Changes to a minibinder against a Roadblock/LAMTOR2 domain

The binder covered a largely nonpolar surface formed by two loops, a helix and the edge of a neighbouring strand. The target was a Roadblock/LAMTOR2 domain-containing protein from Saccharomycetaceae, possibly a single domain of it.

Target sequence: MIIQSRNVKTLLDTLLKPVEIEPISFTTNPLQSSVLLASTNGSVISFSNSSSVNGDSHSVNNLKMMSLLIRDKWSEDQAQTDDRPASNRYKYELDNTGLNTNIYTYEIEDLHACVAQIPQSDLLLLFIADASYPYGLLVLKMKKSLLAFQDMYGYKLD

Starting minibinder, 78 residues: PSPEEQLVELLDELGNYLQQVIKLGDKKVMKYTVDTATMAIMTLFSEELSDEEKLKKIKIIRKRRDKVKKLVEELKAQ

A model of the two together, with the target as the first chain:
Amino acid sequence: MIIQSRNVKTLLDTLLKPVEIEPISFTTNPLQSSVLLASTNGSVISFSNSSSVNGDSHSVNNLKMMSLLIRDKWSEDQAQTDDRPASNRYKYELDNTGLNTNIYTYEIEDLHACVAQIPQSDLLLLFIADASYPYGLLVLKMKKSLLAFQDMYGYKLD
Amino acid sequence: PSPEEQLVELLDELGNYLQQVIKLGDKKVMKYTVDTATMAIMTLFSEELSDEEKLKKIKIIRKRRDKVKKLVEELKAQ
Repeated sequence: MIIQSRNVKTLLDTLLKPVEIEPISFTTNPLQSSVLLASTNGSVISFSNSSSVNGDSHSVNNLKMMSLLIRDKWSEDQAQTDDRPASNRYKYELDNTGLNTNIYTYEIEDLHACVAQIPQSDLLLLFIADASYPYGLLVLKMKKSLLAFQDMYGYKLD
Repeated sequence: PSPEEQLVELLDELGNYLQQVIKLGDKKVMKYTVDTATMAIMTLFSEELSDEEKLKKIKIIRKRRDKVKKLVEELKAQ
């Protein structure tokens, strides 16, 4: 299966929109960034930045640095084998698939991050938002978004 | 009211406080409010918690909401 970069970029652009989850009427800002990463090393495969995060080289380099840091934190947490609860880990069983993934939240400086492995793949989906964005809403948005990435389940980077 | 109805009401209140805190610009109160909202969201959508467990979480969330209310009132008085 070949992933077309235009289709991924369009999906990542769409994901920036504020979250709408019933019955909650919470209003959020758009995400600052939505990012698709290689789980193996944290390389950015594709990304979308909101209009408030300009596309200059400074902002892109900052996104790449955050992606590497978050991937490293994710890798350390994912390697933990015990079942003890962690306040930043949310187990998610995807409906109708029997697959699972863990959704992790992180604070990096004054930003909120949410990351999950696309099931059975070498890919991570990452959201970055401002500090007024509740982690709980990022988790719910990630759950919904992972369903939209079903064509990438099992995708391997070689 | 059901645990779910109580949580929706608490989230409506917390959302209103959060909008006020954003305008007031207090970073610590904003973090506390956001964390409380996260607790309420995760409790509302939990598939693992029984109604009794949700009610126990609601007691904690109400205490935190009351603290948010007090902190917001203090910020407005400045």

All structures were predicted and all binding outcomes inferred from them, with nothing measured.

The binder's first helix lay along the target loop spanning P23 to F26. Its second helix crossed target S132 and P134, hydrogen-bonded through T38 to the backbone of target Y135 and G136, and set I41 and F45 against target L140. Each step was made on the best design so far, called the parent.

Step 1 made A37I in the second helix, and in the prediction it seemed favorable to binding. Alanine had rested on target F26, while isoleucine reached both F26 and P134. The larger branched side chain probably filled the space beside these nonpolar rings better. Binder M42 also gained contact with target V139, and binder L18 drew away from target F26. This variant became the parent.

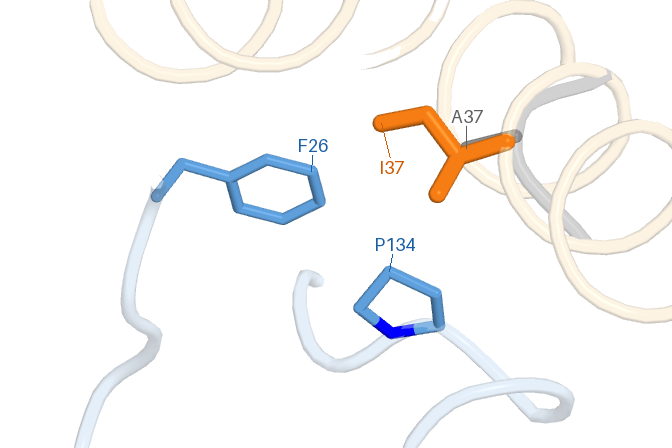
A37I beside target F26 and P134, with the old side chain gray, the new one orange and target residues blue. Only one of the repeated predictions is pictured each time, with dashes for its possible hydrogen bonds; only those that persist from model to model count as bonds in the text.

Step 2 combined L18P and K27R, after which the binder showed a large predicted loss in affinity. L18 had only grazed target S132 and P134, and K27 had formed a salt bridge with target D110. The variant could not be placed reliably. Arginine keeps the positive charge, so proline disrupting the first helix was the likelier cause, although the changes were not separated. The parent stayed.

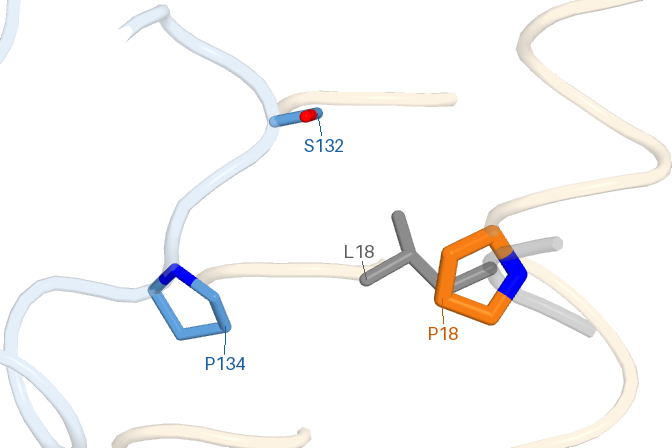
L18P laid onto the parent's pose, near target S132 and P134.

With K27S and F45M in step 3, the binder likely ranked far below the parent in predicted binding. Serine gave up the salt bridge to target D110. F45 had bridged target I21, P23, I24 and L140, whereas methionine kept only L140, and binder I41 also lost target I24. Removing the charge pair, the broad aromatic ring or both could have done the damage. Neither change was kept.

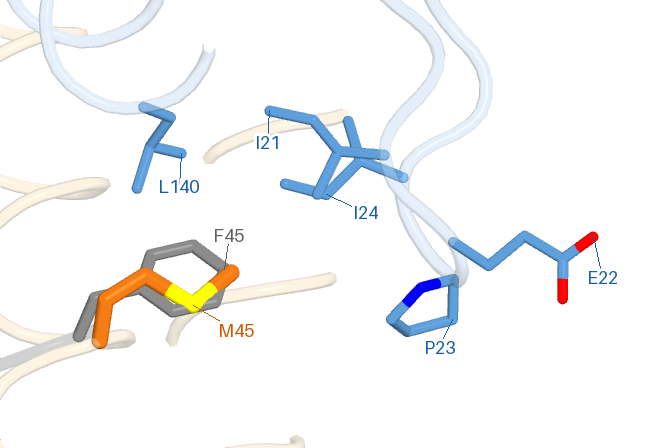
F45M among target I21, E22, P23, I24 and L140.

Given I22Q and I41R in step 4, the variant was expected to fall far short of the parent. I22 had touched target S132, and I41 had nestled among target I24, G136, L137 and L140. No dependable binding arrangement emerged. Burying a charge in that nonpolar hollow was plausibly costly, though the glutamine may have contributed. The pair was dropped.

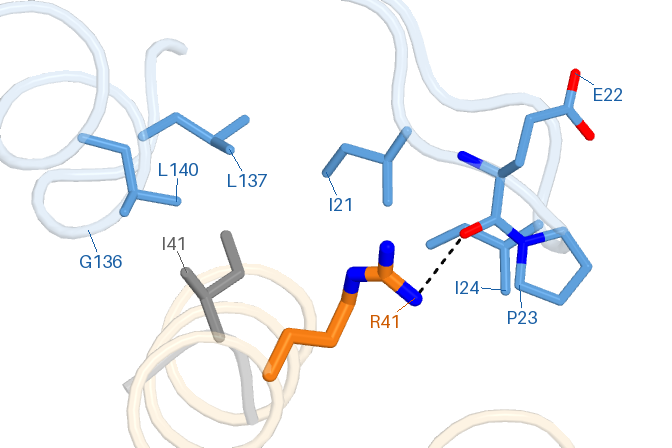
I41R with target I21 to I24, G136, L137 and L140.

Step 5 made L44F near the end of the second helix, and the variant was predicted to associate much less readily than the parent. Both side chains lay against target P23, so the ring found no new partner, while binder L11 lost contact with target F26. These small differences did not explain so large a drop. Leucine was retained.

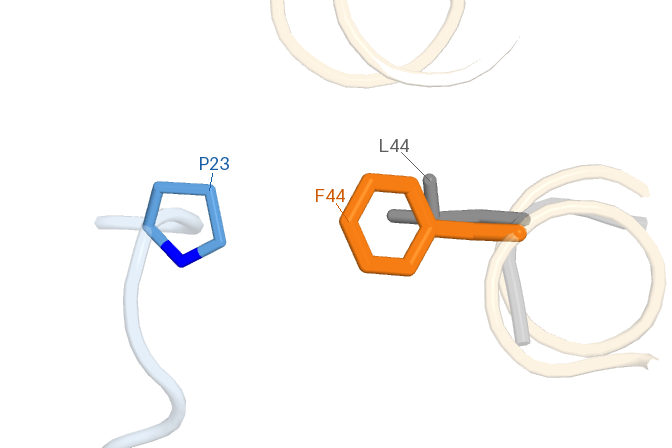
L44F next to target P23.

Step 6 grafted D12K and Y32F onto the parent and greatly loosened its modelled grip. D12, in the first helix, had hydrogen-bonded to target S25, but lysine found no lasting partner. Binder position 32 had no stable contact with either ring. The lost bond and reversed charge offered the simplest explanation, though an indirect effect of Y32F remained possible. Both changes were discarded.

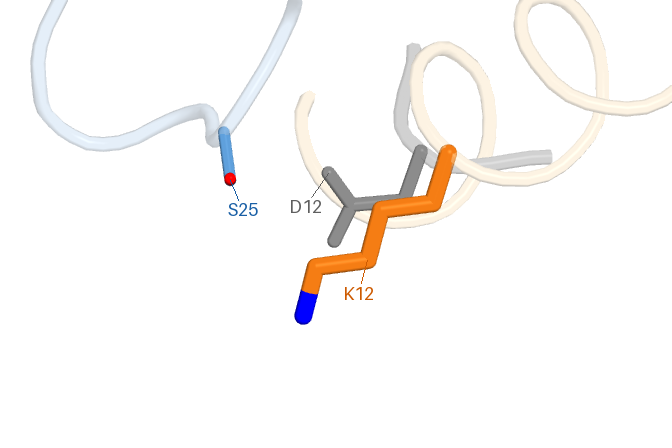
D12K next to target S25.

Step 7 placed L11P and F45W in the parent, and the pair seemed strongly unfavorable to predicted binding. L11 had leaned on target I24 and F26, and F45 had fitted between that loop and target L140. The variant's position was too uncertain to read new contacts. Proline may have broken the first helix, or tryptophan may have crowded the phenylalanine's site. The parent stood.

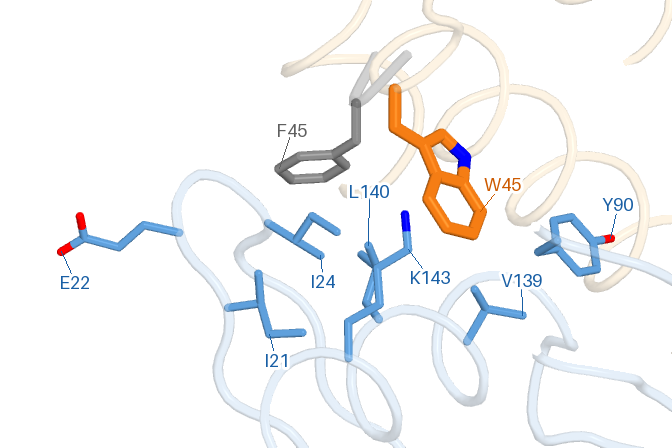
F45W laid onto the parent's pose, with target I21, E22, I24, Y90, V139, L140 and K143.

After M30L and I37F in step 8, the binder showed a loss in computed affinity. Leucine kept methionine's contacts with target A131 and S132. Phenylalanine kept target F26 and P134 and added L137. Binder L18 and Q19 moved onto target F26, but binder L11 left it, and binder F45 lost target P23. The ring perhaps overfilled its site and shifted the helices, though M30L could not be excluded. Neither was carried forward.

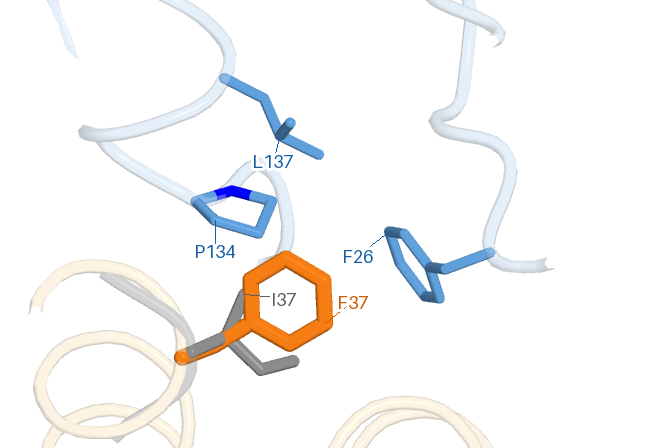
I37F beside target F26, P134 and L137.

With M30W alone in step 9, the modelled binder likely ranked far below the parent. Methionine, early in the second helix, had lain against target A131 and S132, while the tryptophan variant had no convincing placement. A rigid double ring was probably too bulky so close to the target loop. Methionine stayed.

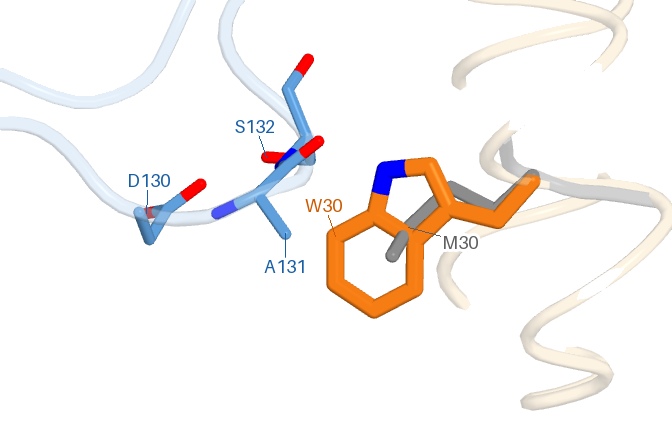
M30W laid onto the parent's pose, near target D130, A131 and S132.

Given L10I and G15Q in step 10, both in the first helix, the variant was expected to roughly equal the parent. Position 10 made no steady contact before or after. G15 had only brushed target F26, whereas glutamine lay against it and hydrogen-bonded to target T27 and the backbone of S25 and T27. Binder L18 took over from L11 on target F26, but the binder's D12 and I41 lost target S25 and I24, respectively. Gains and losses apparently cancelled, and the parent was kept.

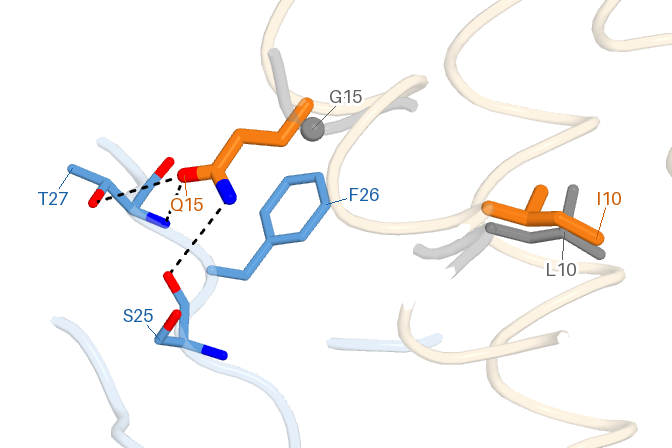
G15Q and L10I, with target S25, F26 and T27.

Step 11 made V34I and M42D in the second helix, and the variant was predicted to associate far less readily. V34 had sat on target S132 and P134, and M42 on target Y90 and V139. No trustworthy complex resulted. Aspartate is short and charged, a poor match for that nonpolar patch, and isoleucine may have added crowding at the loop. Both were set aside.

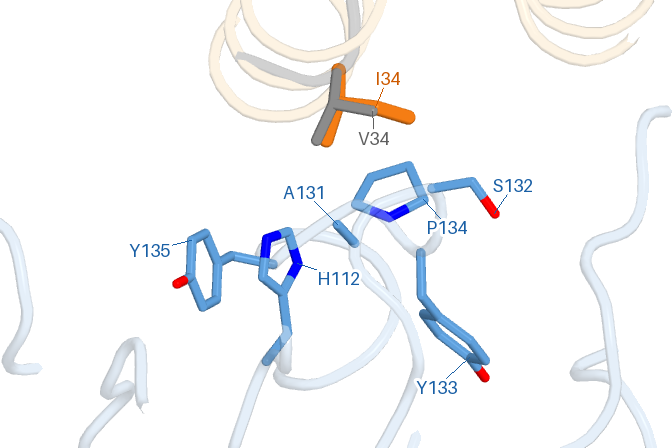
V34I laid onto the parent's pose, with target H112 and A131 to Y135.

Step 12 grafted M30I and V34A onto the parent and improved its predicted grip. Position 30 kept target S132 but released A131, and position 34 kept target P134 but released S132. Binder L18 now settled against target P134. Shorter side chains may have let the helices seat more comfortably over this loop, although neither change could be credited alone. The variant became the parent.

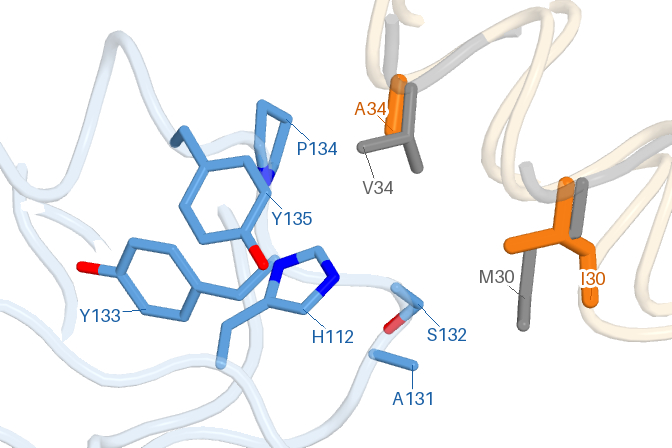
V34A and M30I, with target H112 and A131 to Y135.

Step 13 introduced L18Y and R62K, which together seemed favorable to modelled binding. Leucine had touched only target P134. Tyrosine lay against target F26, T28 and P134 and hydrogen-bonded to the backbone of S132, linking the two loops. Binder E47 gained contact with target Y92 and a bond to the backbone of E93, while binder L11 and I22 lost target F26 and S132, respectively. Position 62, in the third helix, had no lasting target contact, so tyrosine was the likelier contributor. Both changes entered the parent.

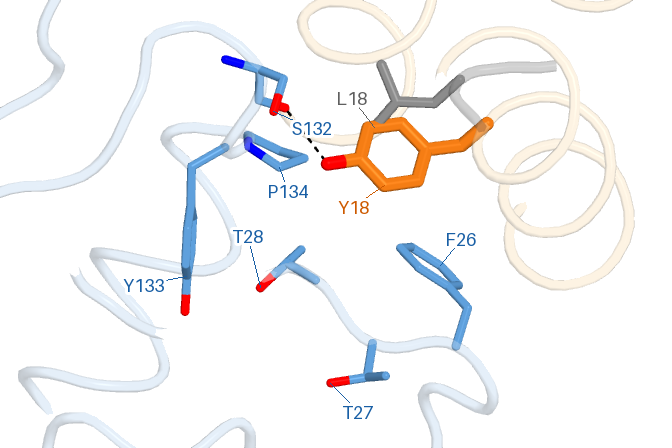
L18Y with target F26 to T28 and S132 to P134.

After the reversions Y18L and I37A in step 14, the binder showed a loss in predicted affinity. Both smaller residues still touched target F26 and P134, but leucine lacked the contact with target T28 and the bond to S132. Binder L11 and I22 recovered contacts, while binder I41, L44 and E47 lost their packing on target I24, P23 and Y92, respectively. The result fitted a preference for fuller packing between the loops. Y18 and I37 stayed.

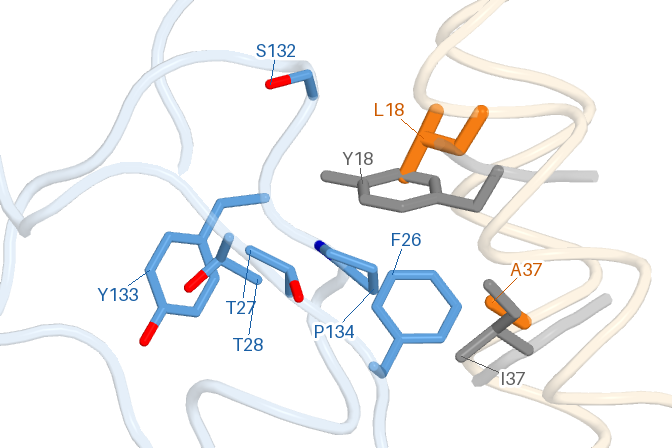
Y18L and I37A, with target F26 to T28 and S132 to P134.

With L11R and Q19H in step 15, the binder likely ranked far below the parent in computed binding. L11 had skimmed target I24 and F26, and arginine merely skimmed P23 and F26. Histidine preserved glutamine's bond to the backbone of target T27 and added contact with F26. However, binder V8 and L44 lost target P23, and binder I41 lost target I24. A charge at position 11 may have unsettled this nonpolar cluster, but its effect was not isolated. The pair was rejected.

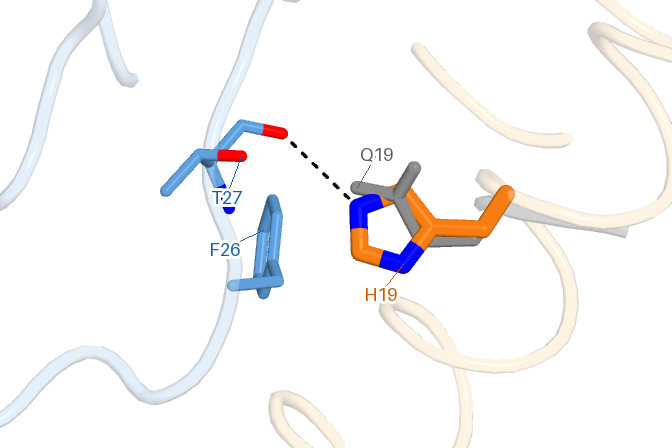
Q19H beside target F26 and T27.

Given D12K and A34I in step 16, the variant was expected to fall short of the parent. Lysine again forfeited the hydrogen bond to target S25. Isoleucine kept alanine's contact with target P134 and added S132, which binder I22 also regained. The missing bond, renewed crowding at the loop or both may have been responsible. The parent was unchanged.

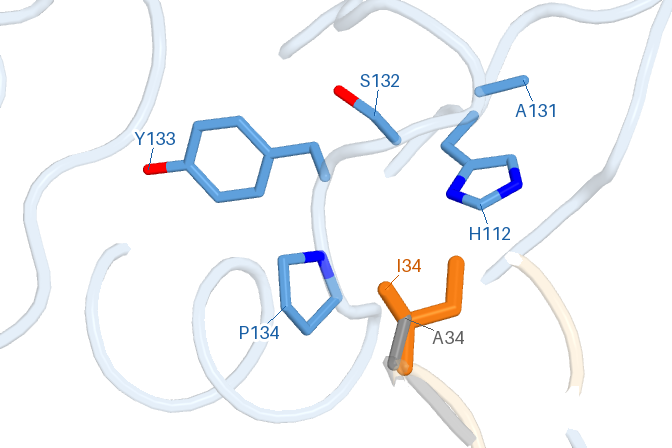
A34I with target H112 and A131 to P134.

The best design overall came from step 13. It carried L18Y, M30I, V34A, A37I and R62K, and was predicted to bind far better than the start, with a confidently modelled interface.

Final sequence: PSPEEQLVELLDELGNYYQQVIKLGDKKVIKYTADTITMAIMTLFSEELSDEEKLKKIKIIKKRRDKVKKLVEELKAQ

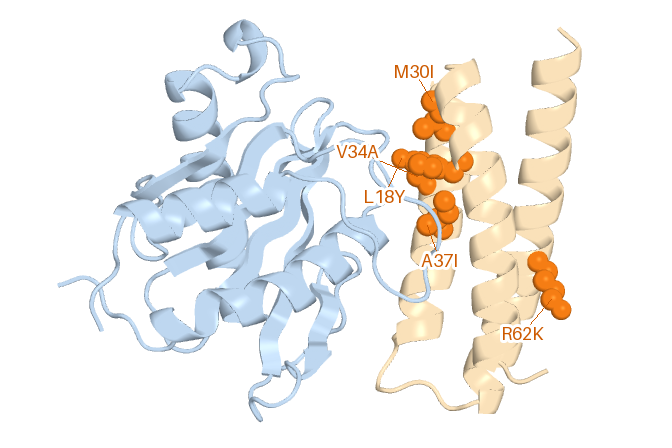
The final complex, with the target pale blue, the binder pale orange and side chains that differ from the start as orange spheres.

For this target, the predictions favored a binder that filled the space around target F26 and P134, using isoleucine at binder position 37 and a tyrosine at 18 that could also hydrogen-bond to the target backbone. Compact I30 and A34 were favored together against the target's S132 loop. The binder's nonpolar I41, M42, L44 and F45 covered the patch from target P23 and I24 across to Y90, V139 and L140. Binder D12, Q19, T38 and E47 supplied hydrogen bonds, although T38 and E47 were never varied.

The predictions disfavored tryptophan at binder position 30 and phenylalanine at 44, each tested alone. Paired changes argued less directly against proline in the first helix, charges at 11, 41 or 42, extra bulk at 34, an aromatic ring at 37, and replacing D12 or F45. Added contacts did not reliably improve predicted binding when existing ones were lost in exchange.